The starting design was a 73-residue minibinder that lay against a largely helical surface of its target, a TIGR02301 family protein from a Hyphomicrobiales bacterium.

Target sequence: MKVRSLWLASLLLGAALSLPATVSSAQLVEKSYGDRLLRLAEILGAIHHLRDICGANEGQLWREKMLEMLEAEAPPGQFRARLIAAFNNGFRGYRRTYSSCTASAKTAENRFLTEGSELATGLTDTLAASLAEAEDEGGSSAQ

Starting design: QEDDKKNPKSREEVKELAEEAAEKAKTPEGRKEFLKKAKKMPREMKLGIFLPLLLKNIGDEKAYELGKEILAQ

Folding the sequences together gives this model.
């Protein structure tokens, strides 16, 4: 009479290895560069305003610098729009806070120049490191 | 031998190039000399030189103009 003990086939197959949690590292590096670039664009806009109110007589120099940075970075369309918006936010946002060439406006200009220079150096460091890694990978895999 | 040419581009090296660019920009001969040197550089290095020049010489457009020409090559 019936033996039905053959049903102990364990179906515990973990087929859900399609979730690579590894994506975060690459995106973290890209966001860090992109976030620094957005801040640099904002700083260029703030400097454009602050130098204008303090009589630097530079015309559209800082807008031109922003456009040259966009050409150099060649960002995709949506990110390009974000960079332009960041510049305009820097220009308009600091107009409300700094409407005349006060001591505090000059202090803010110097702080933005310092922060912008540090950001530019950090972006350069990232680009240099990326170039060095590419050269290493292109080199020999001698054993 | 060949490995010496593979040395990684240090952050110091790119920063030194940006400082050299700003100095060479002061004269037409220096500008032309640096442009010749930069023509062979990878795009990432040209960009790394350009970005500091945006802010390095506020009120002195010569360095910024050289940075633009470096990128245009």
């Amino acid at each position: 009479m019936k033996v039905r003990s053959l049903w102990l086939a364990s179906l515990l197959l973990g087929a859900a290895l399609s979730l690579p949690a590894t994506v975060s590292s690459a995106q973290l590096v890209e966001k860090s560069y992109g976030d620094r670039l957005l801040r640099l664009a904002e700083i260029l806009g703030a400097i454009h305003h602050l130098r204008d109110i303090c009589g630097a007589n530079e015309g559209q120099l800082w807008r031109e610098k922003m456009l040259e940075m966009l050409e150099a970075e060649a960002p995709p369309g949506q990110f390009r729009a974000r960079l332009i918006a960041a510049f305009n936010n820097g220009f308009r946002g600091y107009r409300r806070t700094y409407s005349s060439c006060t001591a505090s406006a000059k202090t803010a200009e110097n702080r933005f120049l310092t922060e912008g220079s540090e950001l530019a150096t950090g972006l350069t460091d990232t680009l240099a490191a990326s170039l060095a890694e590419a050269e290493d990978e292109g080199g020999s895999s001698a054993q | 031998q060949e490995d010496d040419k593979k040395n990684p581009k240090s952050r110091e090296e790119v920063k030194e190039l940006a400082e050299e660019a700003a100095e060479k920009a002061k004269t037409p001969e220096g500008r032309k000399e640096f442009l010749k040197k930069a023509k062979k550089m990878p795009r990432e290095m040209k960009l790394g030189i350009f970005l500091p020049l945006l802010l390095k010489n506020i009120g002195d457009e010569k360095a910024y103009e050289l940075g633009k020409e470096i990128l245009a090559q």

The binder's fourth helix supplied most of the interface, setting Leu47, Leu51, Leu54 and Leu55 against a patch that included target Trp62, Met69, Gly116 and Leu123. Its second helix rested near target Thr121 and Asp125, and its fifth near Lys65 and Glu68. All structures and effects on binding described here were computational predictions, not measurements.

## Round 1: K6Y+L54Q

Our calculations indicated that K6Y+L54Q strongly disfavored complex formation. Binder Lys6 had only grazed the target, whereas Leu54 had packed against target Lys65 and Met69. The variant had no reliable pose, but a polar amide may have been a poor substitute for that nonpolar contact.

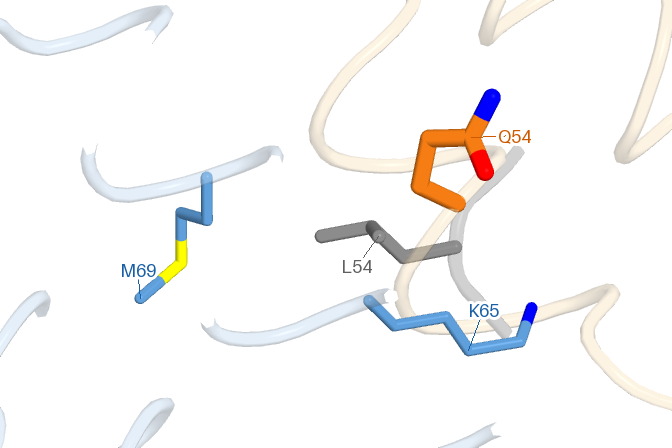
L54Q near target Lys65 and Met69, overlaid on the earlier pose, with the old side chain gray, the new one orange and target residues blue. Only one of the repeated predictions is pictured each time, with dashes for its possible hydrogen bonds; the description keeps to bonds found in a majority of the models.

## Round 2: L53A+K68F

The binder bearing L53A+K68F was predicted to engage the target far less tightly than the baseline, still the starting design. Binder Leu53 had brushed target Lys65, and binder Lys68 had lain against target Glu68. No convincing pose emerged. Losing a positive charge beside that glutamate, or leucine's support of the binder fold, could have contributed.

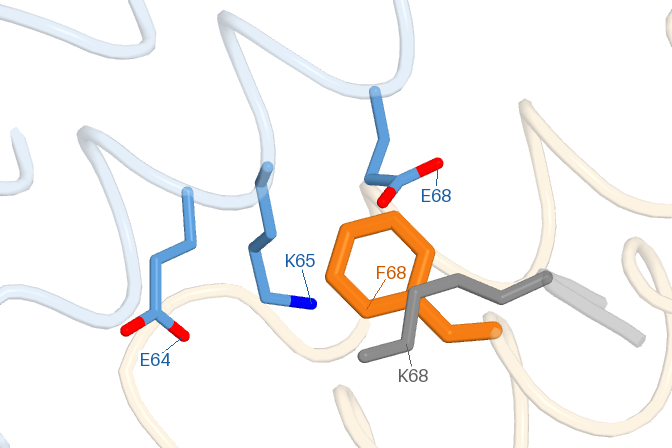
K68F near target Glu64, Lys65 and Glu68, overlaid on the earlier pose.

## Round 3: K6H+P52L

The modelled interaction between the target and the K6H+P52L variant benefited greatly. Binder His6 made no lasting contact, but Leu52 packed against target Ser117 and Ala120, where proline had scarcely reached the surface. Leucine plausibly both covered these small residues and made a more regular helix. The pose shifted, and binder Ser10 gained a hydrogen bond to target Thr124. This variant became the baseline.

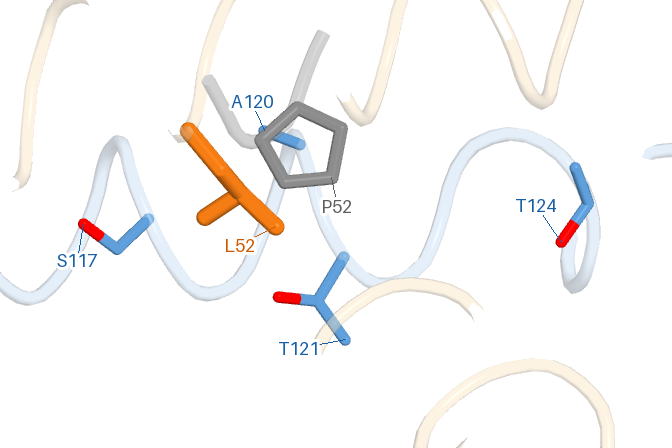
P52L with target Ser117, Ala120, Thr121 and Thr124.

## Round 4: S10H+E44W

In essence, S10H+E44W pushed predicted binding sharply downward. Binder His10 lost serine's hydrogen bond to target Thr124. Trp44 gave up glutamate's contact with target Tyr33 and reached Ala128 and Leu131. The pose moved and binder Arg43 lost its salt bridge to target Glu73, suggesting that the added bulk unseated the helix.

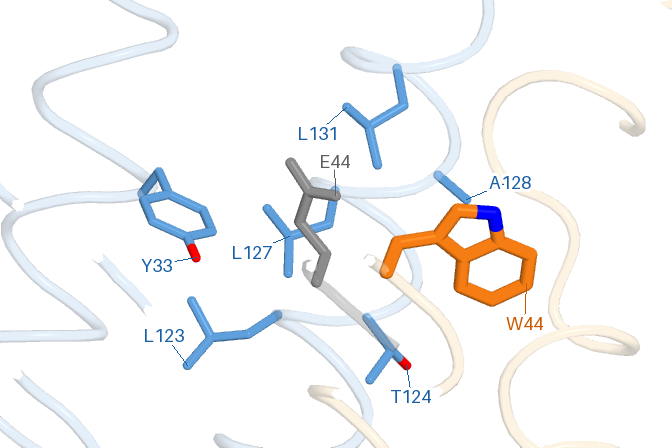
E44W with target Tyr33, Thr124, Leu127, Ala128 and Leu131.

## Round 5: L55Y+Y64E

Our calculations indicated that L55Y+Y64E weighed heavily against complex formation. Binder Leu55 had packed on target Trp62 and Gly116, and Tyr64 had hydrogen-bonded to target Glu68. The variant could not be placed with confidence. Burial of the Tyr55 hydroxyl, or repulsion between binder Glu64 and target Glu68, might have been responsible.

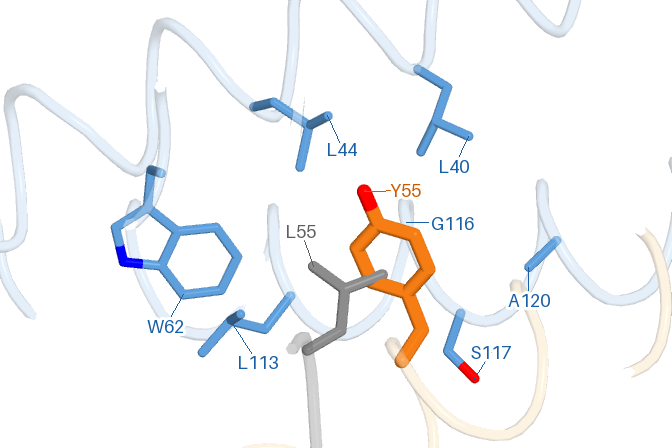
L55Y near target Leu40, Leu44, Trp62, Leu113 and Gly116.

## Round 6: L47S+L52F

With L47S+L52F, the binder was expected to hold the target much less tightly than the baseline did. Binder Ser47 traded leucine's packing on target Met69 and Leu123 for a hydrogen bond to Glu73, probably poor compensation for uncovering nonpolar surface. Phe52 kept target Ser117 but exchanged Ala120 for Thr121.

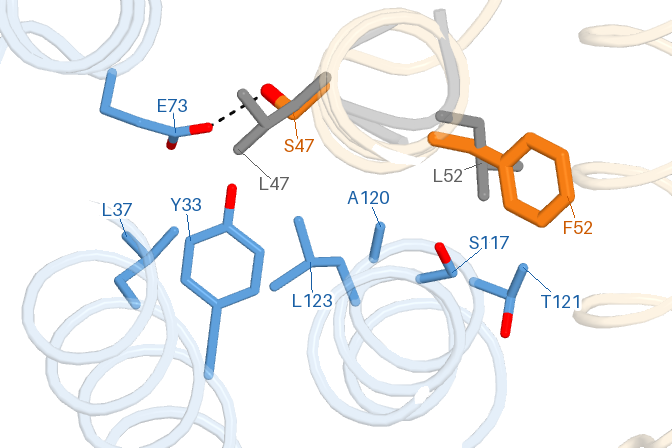
L47S+L52F with target Glu73, Ser117, Ala120, Thr121 and Leu123.

## Round 7: G48Q+I58P

The predicted interaction between the target and the G48Q+I58P variant improved. Where glycine had hardly touched, binder Gln48 hydrogen-bonded to the backbone of target Ala120 and Thr121 and packed on Leu123. Pro58 lost isoleucine's contact with target Arg51 but kept Trp62 and Leu113, and may have stiffened its loop. Both changes entered the baseline.

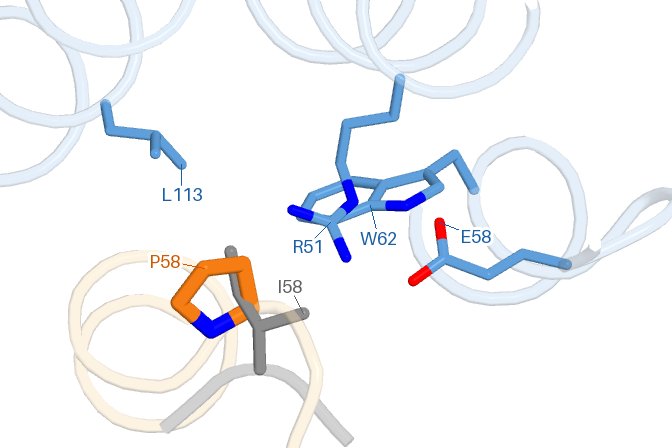
I58P with target Arg51, Glu58, Trp62 and Leu113.

## Round 8: F50Y+P58G

F50Y+P58G drove computed binding steeply downward. Binder Tyr50 kept phenylalanine's packing on target Glu68 and added hydrogen bonds to it and to the Lys65 backbone. Gly58, however, largely surrendered proline's contacts with target Trp62 and Leu113. A looser, less well packed loop may have outweighed the new bonds.

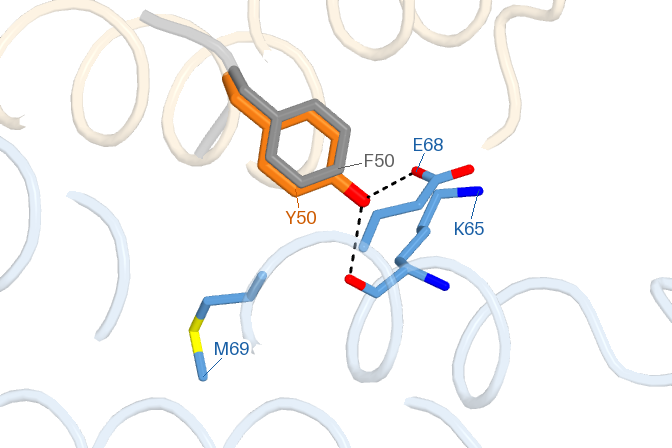
F50Y with target Lys65, Glu68 and Met69.

## Round 9: H6N+V14Q

The calculations indicated that H6N+V14Q disfavored complex formation. Binder His6 had by now settled against target Asp125 and Thr126, and asparagine did not keep those contacts. Gln14 gained a hydrogen bond to target Thr124 that valine could not make, but binder Glu44 lost its packing there. The exchange apparently did not pay.

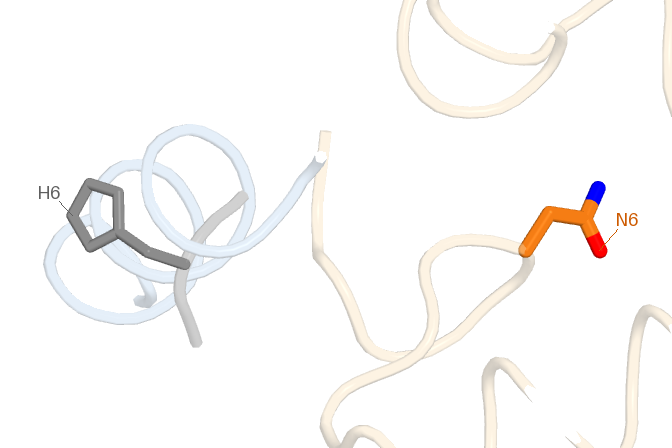
H6N, with the old binder overlaid on the new pose and no target residue close enough to show.

## Round 10: F50W+L55I

The binder bearing F50W+L55I was predicted to engage the target about as tightly as the baseline. Binder Trp50 extended from target Glu68 to Lys65 and Met69, while Ile55 reached beyond Gly116 to Leu44, Leu113 and Ser117. Binder Leu51 lost target Met69, however, and Pro58 lost its packing. Gains and losses seemed to cancel, and the baseline stood.

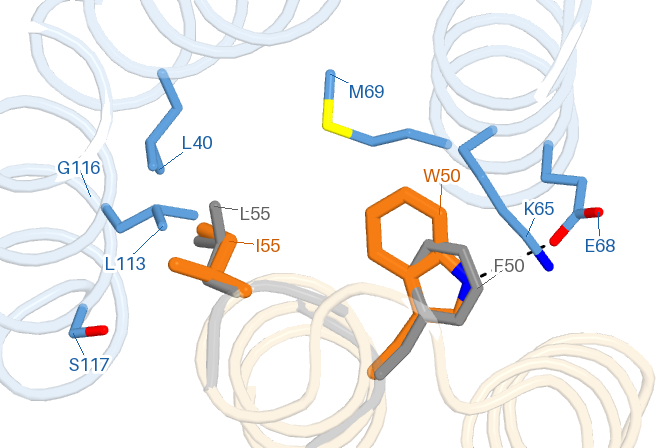
F50W+L55I with target Lys65, Glu68, Met69, Leu113, Gly116 and Ser117.

## Round 11: L51V+L54Y

The modelled interaction with the L51V+L54Y variant suffered badly. Binder Val51 kept target Ala120 but swapped Met69 for Leu40. Tyr54 added target Trp62 to leucine's contact with Lys65, while binder Pro58 came away from Trp62 and Leu113. The ring may have crowded the loop, and valine is less suited to a helix than leucine.

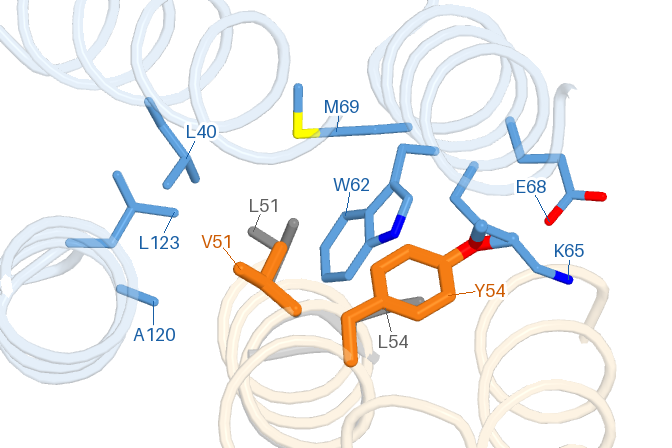
L51V+L54Y with target Leu40, Trp62, Lys65, Met69 and Ala120.

## Round 12: R43L+L71E

R43L+L71E sent predicted binding well downward. Binder Arg43 had only skimmed target Ala72, and leucine found no stable contact. Glu71 replaced leucine's packing on target Glu68 and Ala72 with a salt bridge to Lys65, but sat close to the like-charged Glu68. The pose shifted, perhaps because the binder had become more negative beside an acidic surface.

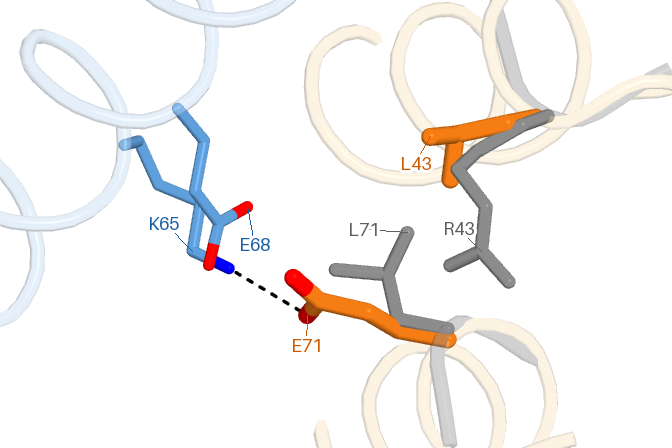
R43L+L71E with target Lys65 and Glu68, the old binder overlaid on the new pose.

## Round 13: K56M+P58R

Our calculations indicated that K56M+P58R greatly disfavored complex formation. Binder Lys56 had rested on target Ser117, and Pro58 on Trp62 and Leu113. Without a dependable pose the cause remained uncertain, though a long, charged arginine seemed ill suited to that nonpolar site near target Arg51.

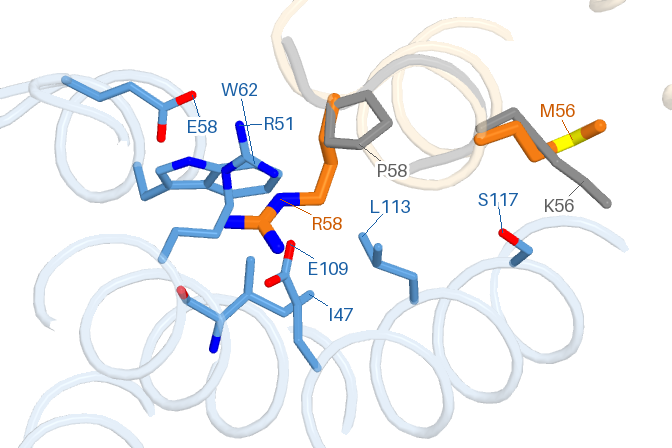
K56M+P58R near target Arg51, Trp62, Leu113 and Ser117, overlaid on the earlier pose.

## Round 14: L55F+Y64Q

The binder carrying L55F+Y64Q was computed to engage the target more tightly than the baseline. Binder Leu55 had packed only on target Gly116, whereas Phe55 filled a pocket lined by Leu40, Ile43, Leu44, Ile47, Trp62 and Leu113. Gln64 traded tyrosine's packing on target Leu61 and Lys65 for a backbone hydrogen bond with Lys65. Filling the pocket was the likelier source of the gain, and its nonpolar lining could explain why tyrosine fared differently in round 5. The pair joined the baseline.

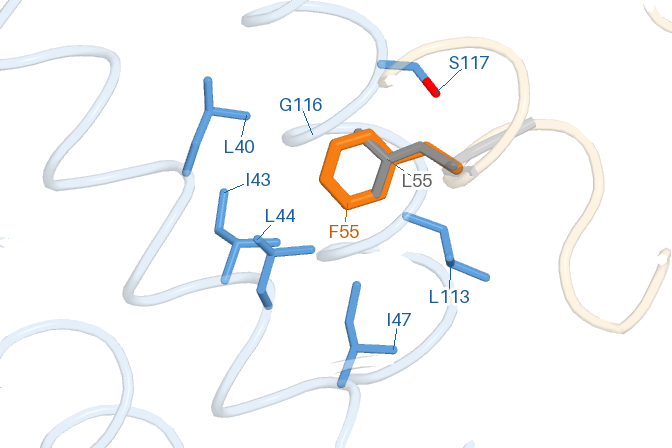
L55F with target Leu40, Ile43, Leu44, Ile47, Leu113 and Gly116.

## Round 15: R11K+Q48G

The predicted interaction with the R11K+Q48G variant was essentially unaffected. Binder Lys11 lost arginine's contact with target Glu133 but preserved the salt bridge to Asp125. Gly48 gave up glutamine's hydrogen bonds, suggesting that they had mattered less than they appeared to in round 7. The baseline was retained.

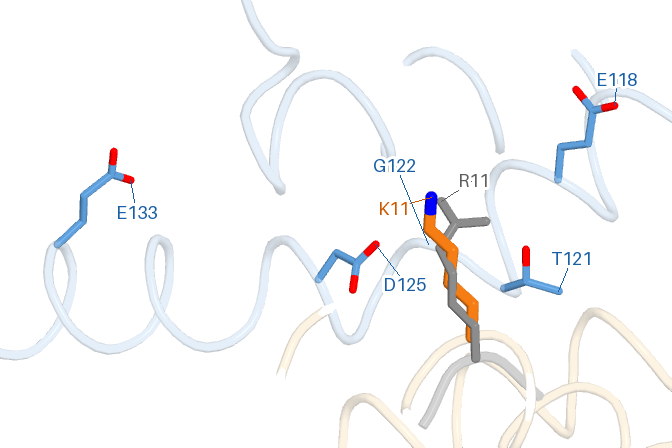
R11K with target Thr121, Asp125 and Glu133.

## Round 16: R11M+F50R

R11M+F50R pushed computed binding far downward. Binder Met11 still packed on target Thr121 but could not form the salt bridge to Asp125. Arg50 lost phenylalanine's contact with target Glu68 and brought a positive charge close to Lys65. Either electrostatic penalty could have contributed.

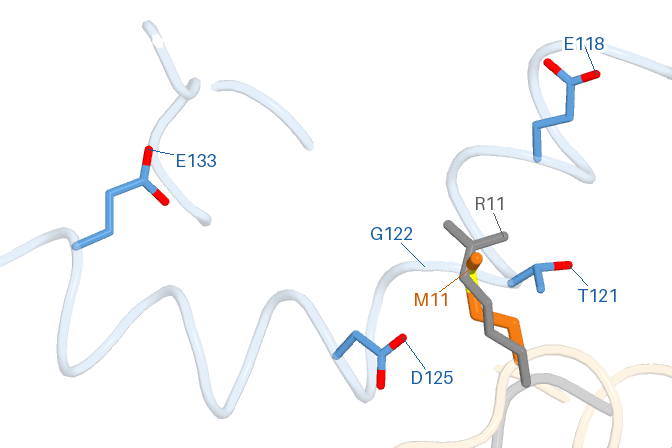
R11M with target Thr121, Asp125 and Glu133.

## What the target wanted

The best design came from round 14 and carried K6H+G48Q+P52L+L55F+I58P+Y64Q. Its interface was modelled with confidence, and its predicted binding far exceeded that of the start.

Final design: QEDDKHNPKSREEVKELAEEAAEKAKTPEGRKEFLKKAKKMPREMKLQIFLLLLFKNPGDEKAQELGKEILAQ

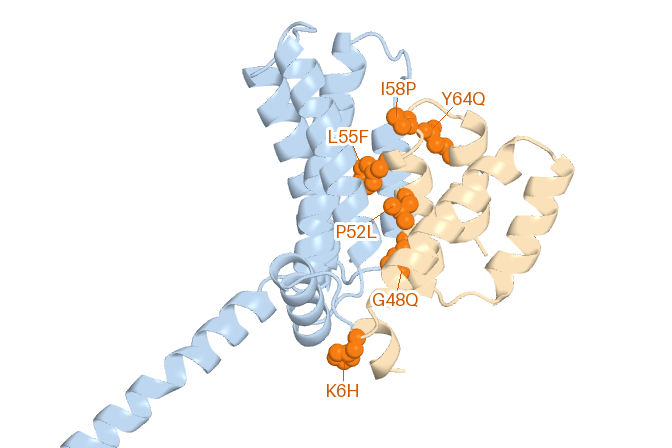
The final complex, with the target pale blue, the binder pale orange and side chains that differed from the start as orange spheres.

Because changes always came in pairs, preferences at single positions remained inferences. The predictions favored a nonpolar face on the binder's fourth helix, with Phe55 in the pocket around target Leu40, Leu44 and Trp62. Around it they favored binder Leu47 against target Met69 and Leu123, Leu51 and Leu52 against Ala120, Leu54 against Trp62 and Lys65, and a compact Pro58 against Leu113.

At the edges, they favored positive binder residues facing target acids: arginine or lysine at 11 for Asp125, Arg43 for Glu73 and Lys68 for Glu68. Binder position 50 appeared to accept phenylalanine or tryptophan, and position 48 glutamine or glycine.

The predictions argued against polar groups at binder positions 47, 54 and 55, large rings at 44, 52 and 54, glycine or arginine at 58, and like charges beside target Lys65 or Glu68. New hydrogen bonds did not make up for lost packing in the variants that traded one for the other at positions 47 and 58.